Q: The target is a LexA family protein from Turicibacter sanguinis.

Target sequence: MRIVDGDSMNNVVNDGMYAIIEKRPVVSNVEIAVVLIDNEVGMLKRFFQIDESTVILKPDSSNPEHKSMMFEGNDINRLKILGRYIGHVSPMENLL

Starting nanobody, numbered sequentially: EVQLVESGGGLVQAGGSLRLSCVASGITLDDLILAWYRQPPGNERDWVATIFEAYTKYADSVKGRFTVSRDNAKNTLYLQMNSLEPEDTATYYCWDKNNQIWGQGTLVTVSS

Modelled complex:
């Protein structure tokens, strides 16, 4: 499980929840992936493989400041898929 | 139940223009990766253009002459074809990559 930090996916999972991740190196279009960019902190985004050379990572948020990220050509090599989001649990039960 | 229906094909002289439409039913266009393909007579289906949100990409053979667009309120994908050449003669198809659904096609014939 992985804690959600931020509101870029708040139409699906809120900040502070635990995301349940199926570990796999690939996801299908429209699925939510845990991705690393430049081997940095992983993030949750909807995944869209537009063609062989173009990936778009899309937030799913009520906050309009979150923008889609486009990776084209060699920039795709900056991405690493850690797994697929399959659900979440609230930490509230762990506090009681 | 998801259907894509192309229209707007026809006979046009070289140098002319056409606008193709692809109307979706049973699905909304939101978050779909949509594309135009064409099949010249006796040949395989070739990619023409792709659109996702504001992102567009074109085959080199049509870049600068064709414009893909969409109107989500009308649930319609468009292909504006300008400066048509006889080599653009083909049946044009719209394609929903997410659901892997093709339209029926609309024939474009460009005469010299």
């Amino acid at each position: 499980m992985r804690i959600v930090d931020g509101d870029s996916m708040n139409n699906v999972v809120n900040d502070g929840m635990y995301a349940i991740i199926e570990k796999r190196p690939v996801v299908s279009n429209v699925e939510i992936a845990v991705v690393l960019i430049d081997n940095e902190v992983g993030m949750l985004k909807r995944f869209f493989q537009i063609d062989e050379s173009t990936v778009i990572l899309k937030p799913d948020s009520s906050n309009p400041e979150h923008k889609s990220m486009m990776f084209e050509g060699n920039d795709i090599n900056r991405l690493k898929i850690l797994g697929r989001y399959i659900g979440h649990v609230s930490p509230m039960e762990n506090l009681l | 139940e998801v259907q894509l229906v192309e229209s707007g094909g026809g006979l046009v002289q070289a140098g002319g223009s056409l606008r193709l439409s692809c109307v979706a039913s049973g699905i909304t266009l939101d978050d779909l990766i949509l594309a135009w393909y064409r099949q010249p007579p006796g040949n395989e289906r070739d990619w023409v253009a792709t659109i996702f949100e504001a992102y567009t990409k074109y085959a080199d053979s049509v870049k600068g002459r064709f414009t893909v667009s969409r109107d989500n309120a009308k649930n319609t994908l468009y292909l504006q074809m300008n400066s048509l050449e006889p080599e653009d003669t083909a049946t044009y198809y719209c394609w929903d990559k997410n659901n892997q659904i093709w339209g029926q096609g609309t024939l474009v014939t460009v005469s010299s």

A: All structures here are computed, and every change in binding reflects how a prediction rates the variant's interface, not a measurement.

Q: What happens when the binder's phenylalanine 52, in CDR2, goes to tyrosine?

A: The calculation disfavors it. Phe52 rests against the target's Phe48, Ile50 and Ile56, and the tyrosine variant has no reliable pose. The added hydroxyl may be hard to accommodate on that nonpolar strand surface.

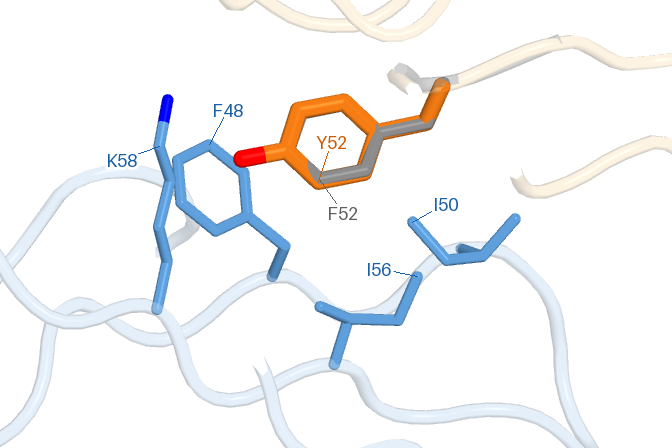
Phenylalanine 52 to tyrosine, overlaid on the earlier pose near Phe48, Ile50 and Ile56, with the old side chain gray, the new orange and target residues blue. These views use one predicted model apiece and draw its polar contacts as dashes; the text follows the consensus of the predictions, so the two can differ.

Q: And its neighbor, glutamate 53 to leucine?

A: That is strongly disfavored. Glu53 forms a salt bridge with the target's Lys58 and a hydrogen bond with its Ser68. Leucine can make neither, which plausibly explains why the binder cannot be placed with confidence.

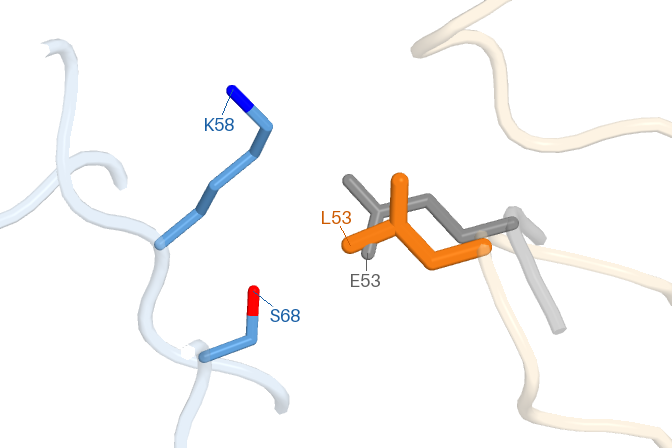
Glutamate 53 to leucine, with the target's Lys58 and Ser68.

Q: How does lysine 57 to tyrosine, also in CDR2, fare?

A: The calculation goes heavily against it. Lys57 pairs with the target's Asp51 and hydrogen bonds to its Ser53. Tyrosine removes the positive charge that seems to suit this spot, and no dependable pose emerges.

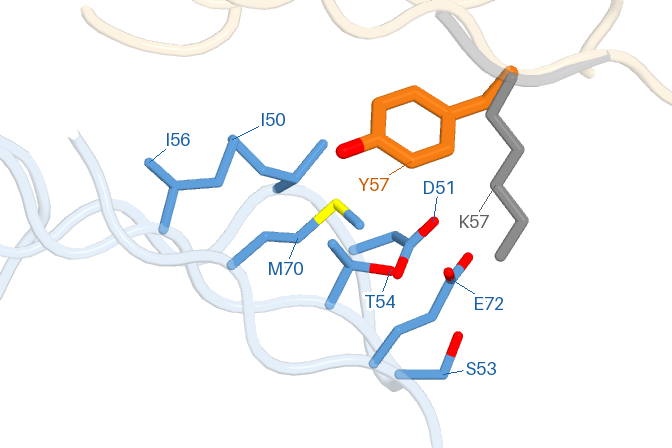
Lysine 57 to tyrosine, overlaid on the earlier pose near the target's Asp51 and Ser53.

Q: What about glutamate 53 to leucine together with tyrosine 55 to tryptophan?

A: The pair is strongly disfavored. Tyr55 lies against the target's Ile50, Thr54, Ile56 and Met70, and hydrogen bonds to Thr54; the variant's placement is uncertain. Leucine at 53 is already costly alone, so this says little about tryptophan.

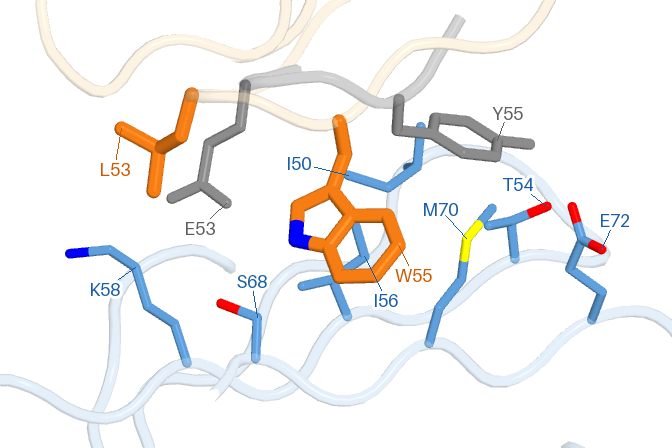
Glutamate 53 to leucine and tyrosine 55 to tryptophan, with the target's Thr54, Lys58, Ser68 and Met70.

Q: In CDR3, what does asparagine 98 to aspartate do?

A: It is favored and becomes the baseline. Asn98 only grazes the target's Val30, whereas Asp98 sits against Phe48 and forms a salt bridge with Lys58, probably thanks to its new negative charge.

The interface rearranges too. The binder's Asp31 trades its Lys58 salt bridge for a backbone hydrogen bond to that residue. Both Asp31 and Phe52 leave Phe48, while the binder's Ile33 gains contact with the target's Ile56 and Lys58.

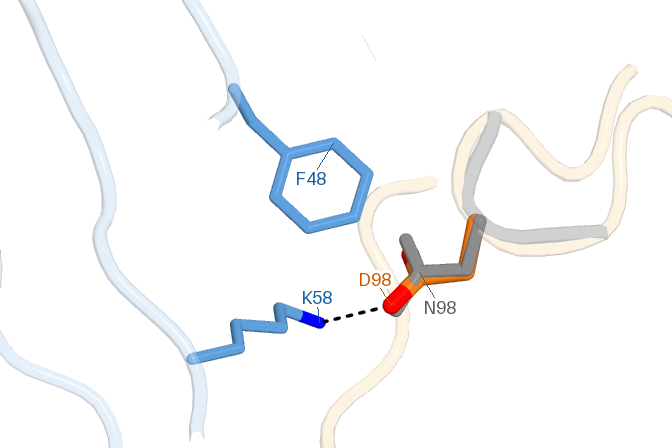
Asparagine 98 to aspartate, with the old binder overlaid on the new pose beside the target's Phe48 and Lys58.

Q: With Asp98 in place, what about phenylalanine 52 to proline?

A: It is disfavored by a wide margin. Phe52 now touches the target's Ile56, Lys58, Ser68 and Met70, and the proline variant has no trustworthy pose. Proline offers much less packing surface and may also distort CDR2.

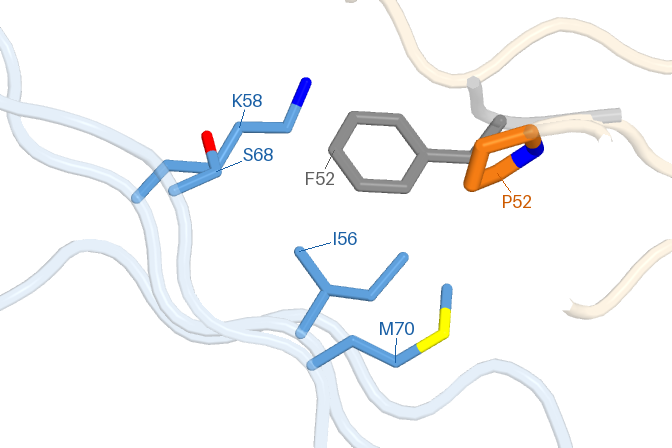
Phenylalanine 52 to proline, overlaid on the earlier pose near the target's Ile56, Lys58, Ser68 and Met70.

Q: How is isoleucine 33 to leucine, in CDR1, rated?

A: The calculation strongly disfavors it. Ile33 nestles against the target's Phe48, Ile50, Ile56 and Lys58, while leucine leaves the docking unresolved. The two side chains are equal in size but branch differently, so shape appears to matter here.

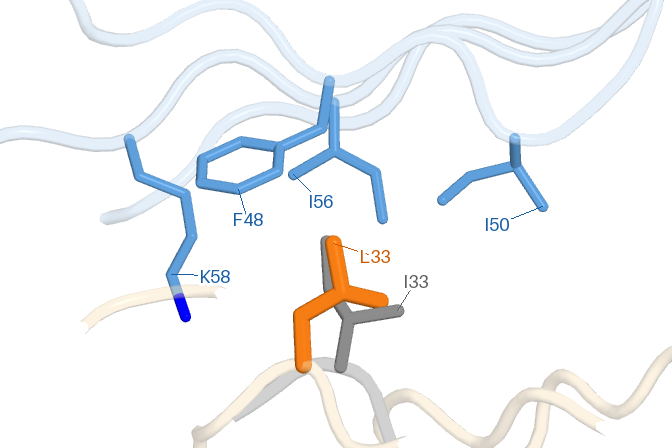
Isoleucine 33 to leucine, with the target's Phe48, Ile50, Ile56 and Lys58.

Q: And tyrosine 55 to valine?

A: The calculation is essentially indifferent, so the baseline keeps tyrosine. Tyr55 now contacts the target's Thr54, Met70 and Glu72, and valine retains only Met70. However, the binder's Lys57 gains packing and a hydrogen bond with Thr54, plus a salt bridge with Glu72, which may compensate.

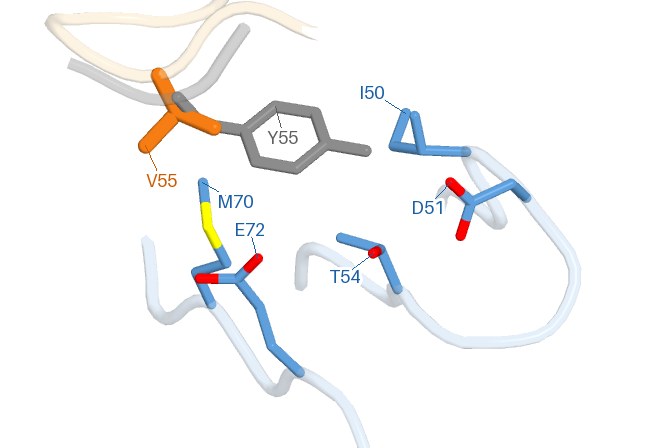
Tyrosine 55 to valine, with the target's Thr54, Met70 and Glu72.

Q: What comes of leucine 29 to alanine, in CDR1?

A: It is heavily disfavored. Leu29 has no consistent contact with the target, so contacts cannot explain why the pose becomes unreliable. Its bulk may help hold CDR1 in shape.

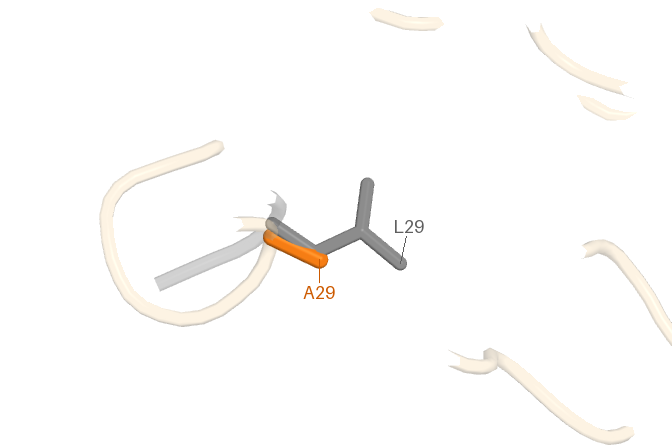
Leucine 29 to alanine, overlaid on the earlier pose, with no target residue close enough to draw.

Q: Suppose aspartate 31 goes to glutamate and isoleucine 33 to leucine?

A: This variant is strongly disfavored too. Neither Asp31's backbone bond to the target's Lys58 nor the packing at 33 can be followed, because the placement is uncertain. Leucine alone does similar damage, leaving glutamate's effect unknown.

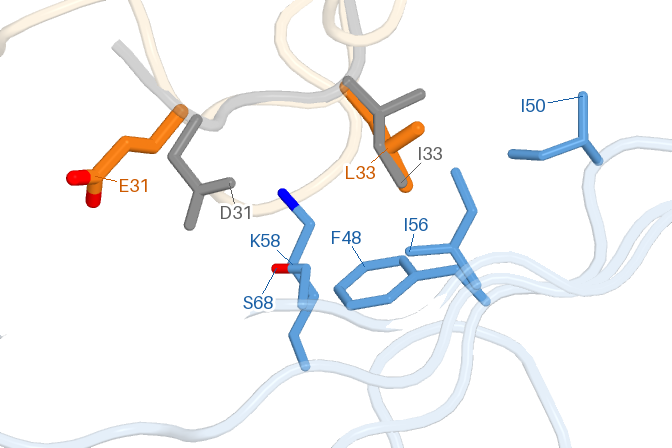
Aspartate 31 to glutamate and isoleucine 33 to leucine, overlaid on the earlier pose near the target's Phe48, Ile50 and Lys58.

Q: What about isoleucine 33 to valine?

A: Valine is disfavored, though less severely than leucine. It only brushes the target's Phe48, Ile50, Ile56 and Lys58, and a new contact between the binder's Lys97 and the target's Asn29 does not make up for that. Valine keeps isoleucine's branching near the backbone but, one carbon shorter, seems to lack the reach.

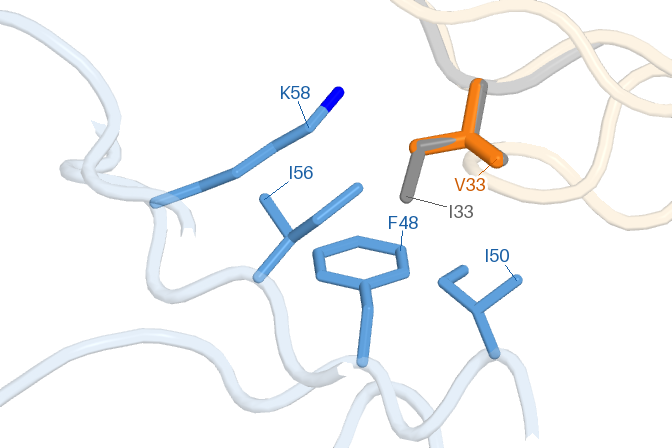
Isoleucine 33 to valine, with the target's Phe48, Ile50, Ile56 and Lys58.

Q: How do leucine 32 to glutamate, in CDR1, and tyrosine 55 to tryptophan do together?

A: The calculation favors them, and both enter the baseline. Position 32 hardly meets the target's Lys58, before or after. Trp55 keeps tyrosine's contacts with the target's Thr54, Met70 and Glu72, adds Ile50 and hydrogen bonds to Glu72. Its broader ring and NH donor suit this mixed surface, but Glu32 could also help through longer-range attraction to Lys58. Neither mutation can be credited alone.

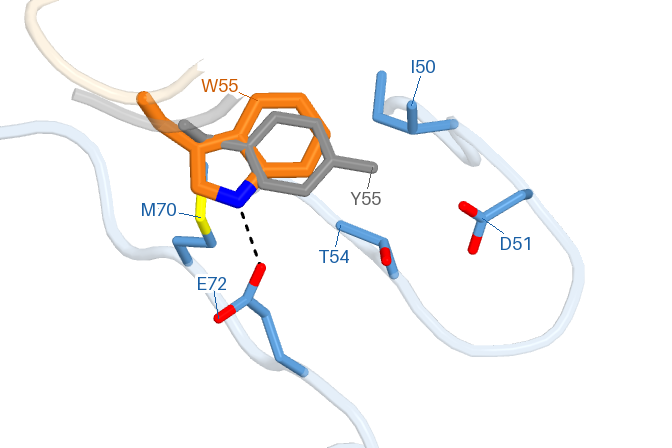
Tyrosine 55 to tryptophan, with the target's Ile50, Thr54, Met70 and Glu72.

Q: What is the result for lysine 97 to phenylalanine, in CDR3?

A: This mutation is favored and joins the baseline. Lys97 leans on the target's Phe48 and Ile50 and hydrogen bonds to the backbone of Gln49. Phe97 keeps only Ile50, while the binder's Lys57 regains its hydrogen bond to the target's Ser53. The contacts do not readily explain the gain, though an uncharged ring may suit Ile50 better.

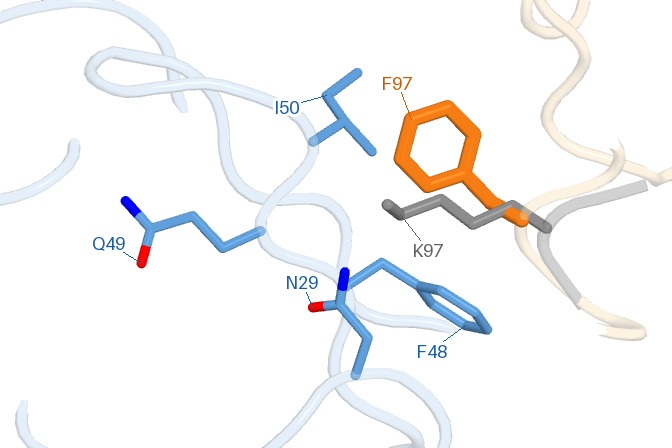
Lysine 97 to phenylalanine, with the target's Phe48, Gln49 and Ile50.

Q: And lysine 57 to arginine with aspartate 98 to tryptophan?

A: The combination is strongly disfavored, with no convincing pose. In the baseline, Lys57 engages the target's Asp51 and Ser53, and Asp98 its Phe48 and Lys58. Arginine preserves charge while tryptophan swaps it for bulk, making position 98 the likelier cause, but the effects are not separated.

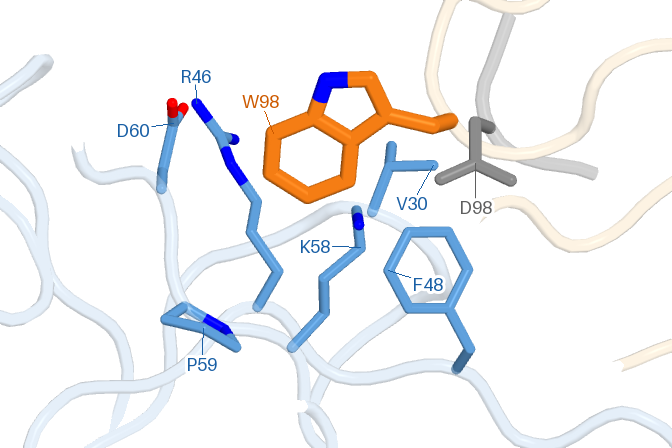
Aspartate 98 to tryptophan, with the target's Val30, Phe48 and Lys58.

Q: How does phenylalanine 52 to methionine fare?

A: The calculation disfavors it. Met52 holds on to the target's Ile56 but loses Lys58, Ser68 and Met70. Taken with tyrosine and proline, this suggests the site prefers a flat, wholly nonpolar ring.

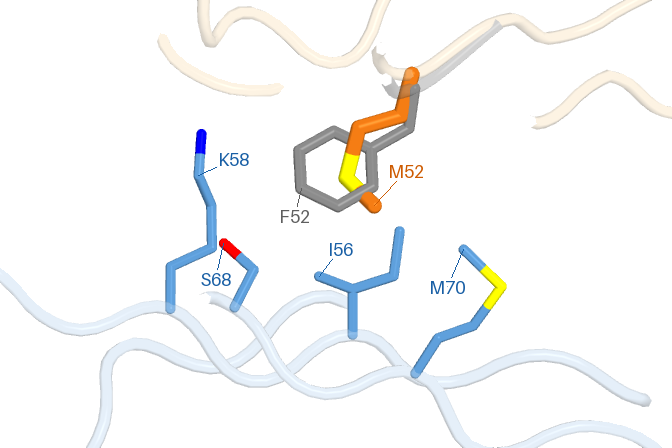
Phenylalanine 52 to methionine, with the target's Ile56, Lys58, Ser68 and Met70.

Q: What about glutamine 100 to phenylalanine, in CDR3?

A: It is disfavored. Gln100 touches the target's Val30, and Phe100 touches both Val30 and Asn29, so lost contact is not the explanation. A large nonpolar ring may be poorly suited beside that polar loop residue.

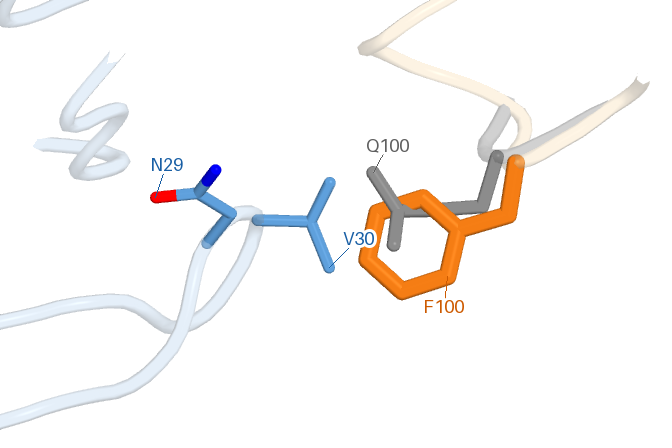
Glutamine 100 to phenylalanine, with the target's Asn29 and Val30.

Q: Which design is best overall?

A: It is the baseline carrying leucine 32 to glutamate, tyrosine 55 to tryptophan, lysine 97 to phenylalanine and asparagine 98 to aspartate. The calculation strongly favors it over the start, although its predicted interface is only moderately confident.

Final sequence: EVQLVESGGGLVQAGGSLRLSCVASGITLDDEILAWYRQPPGNERDWVATIFEAWTKYADSVKGRFTVSRDNAKNTLYLQMNSLEPEDTATYYCWDFDNQIWGQGTLVTVSS

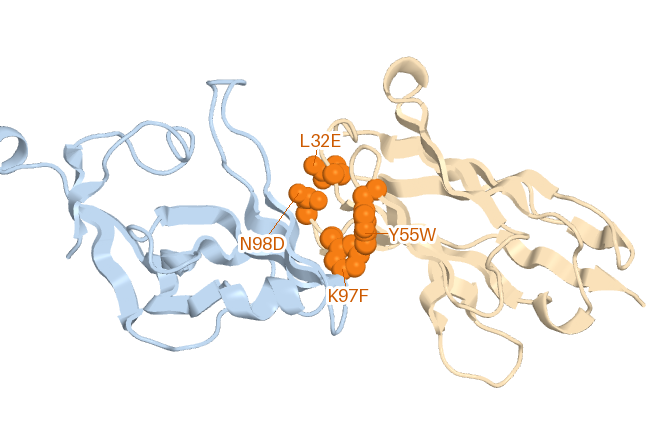
The whole final complex, with the target pale blue, the binder pale orange and side chains that differ from the start as orange spheres.

Q: What does this target want from a binder?

A: The predictions favor closely fitted nonpolar side chains on the strand surface around the target's Phe48, Ile50, Ile56 and Met70: isoleucine at binder position 33 and phenylalanine at 52 and 97. Around these, they favor complementary charges, with Asp98 meeting the target's Lys58 and Lys57 meeting its Asp51. Position 55 is more forgiving, accepting valine in place of tyrosine, while tryptophan is favored in combination with Glu32.

They argue against reshaping 33 or 52, even conservatively, and against putting bulky uncharged residues in place of Glu53, Lys57 or, less certainly, Asp98. They also favor keeping Gln100 over phenylalanine and leaving Leu29 intact, even though it makes no lasting contact with the target.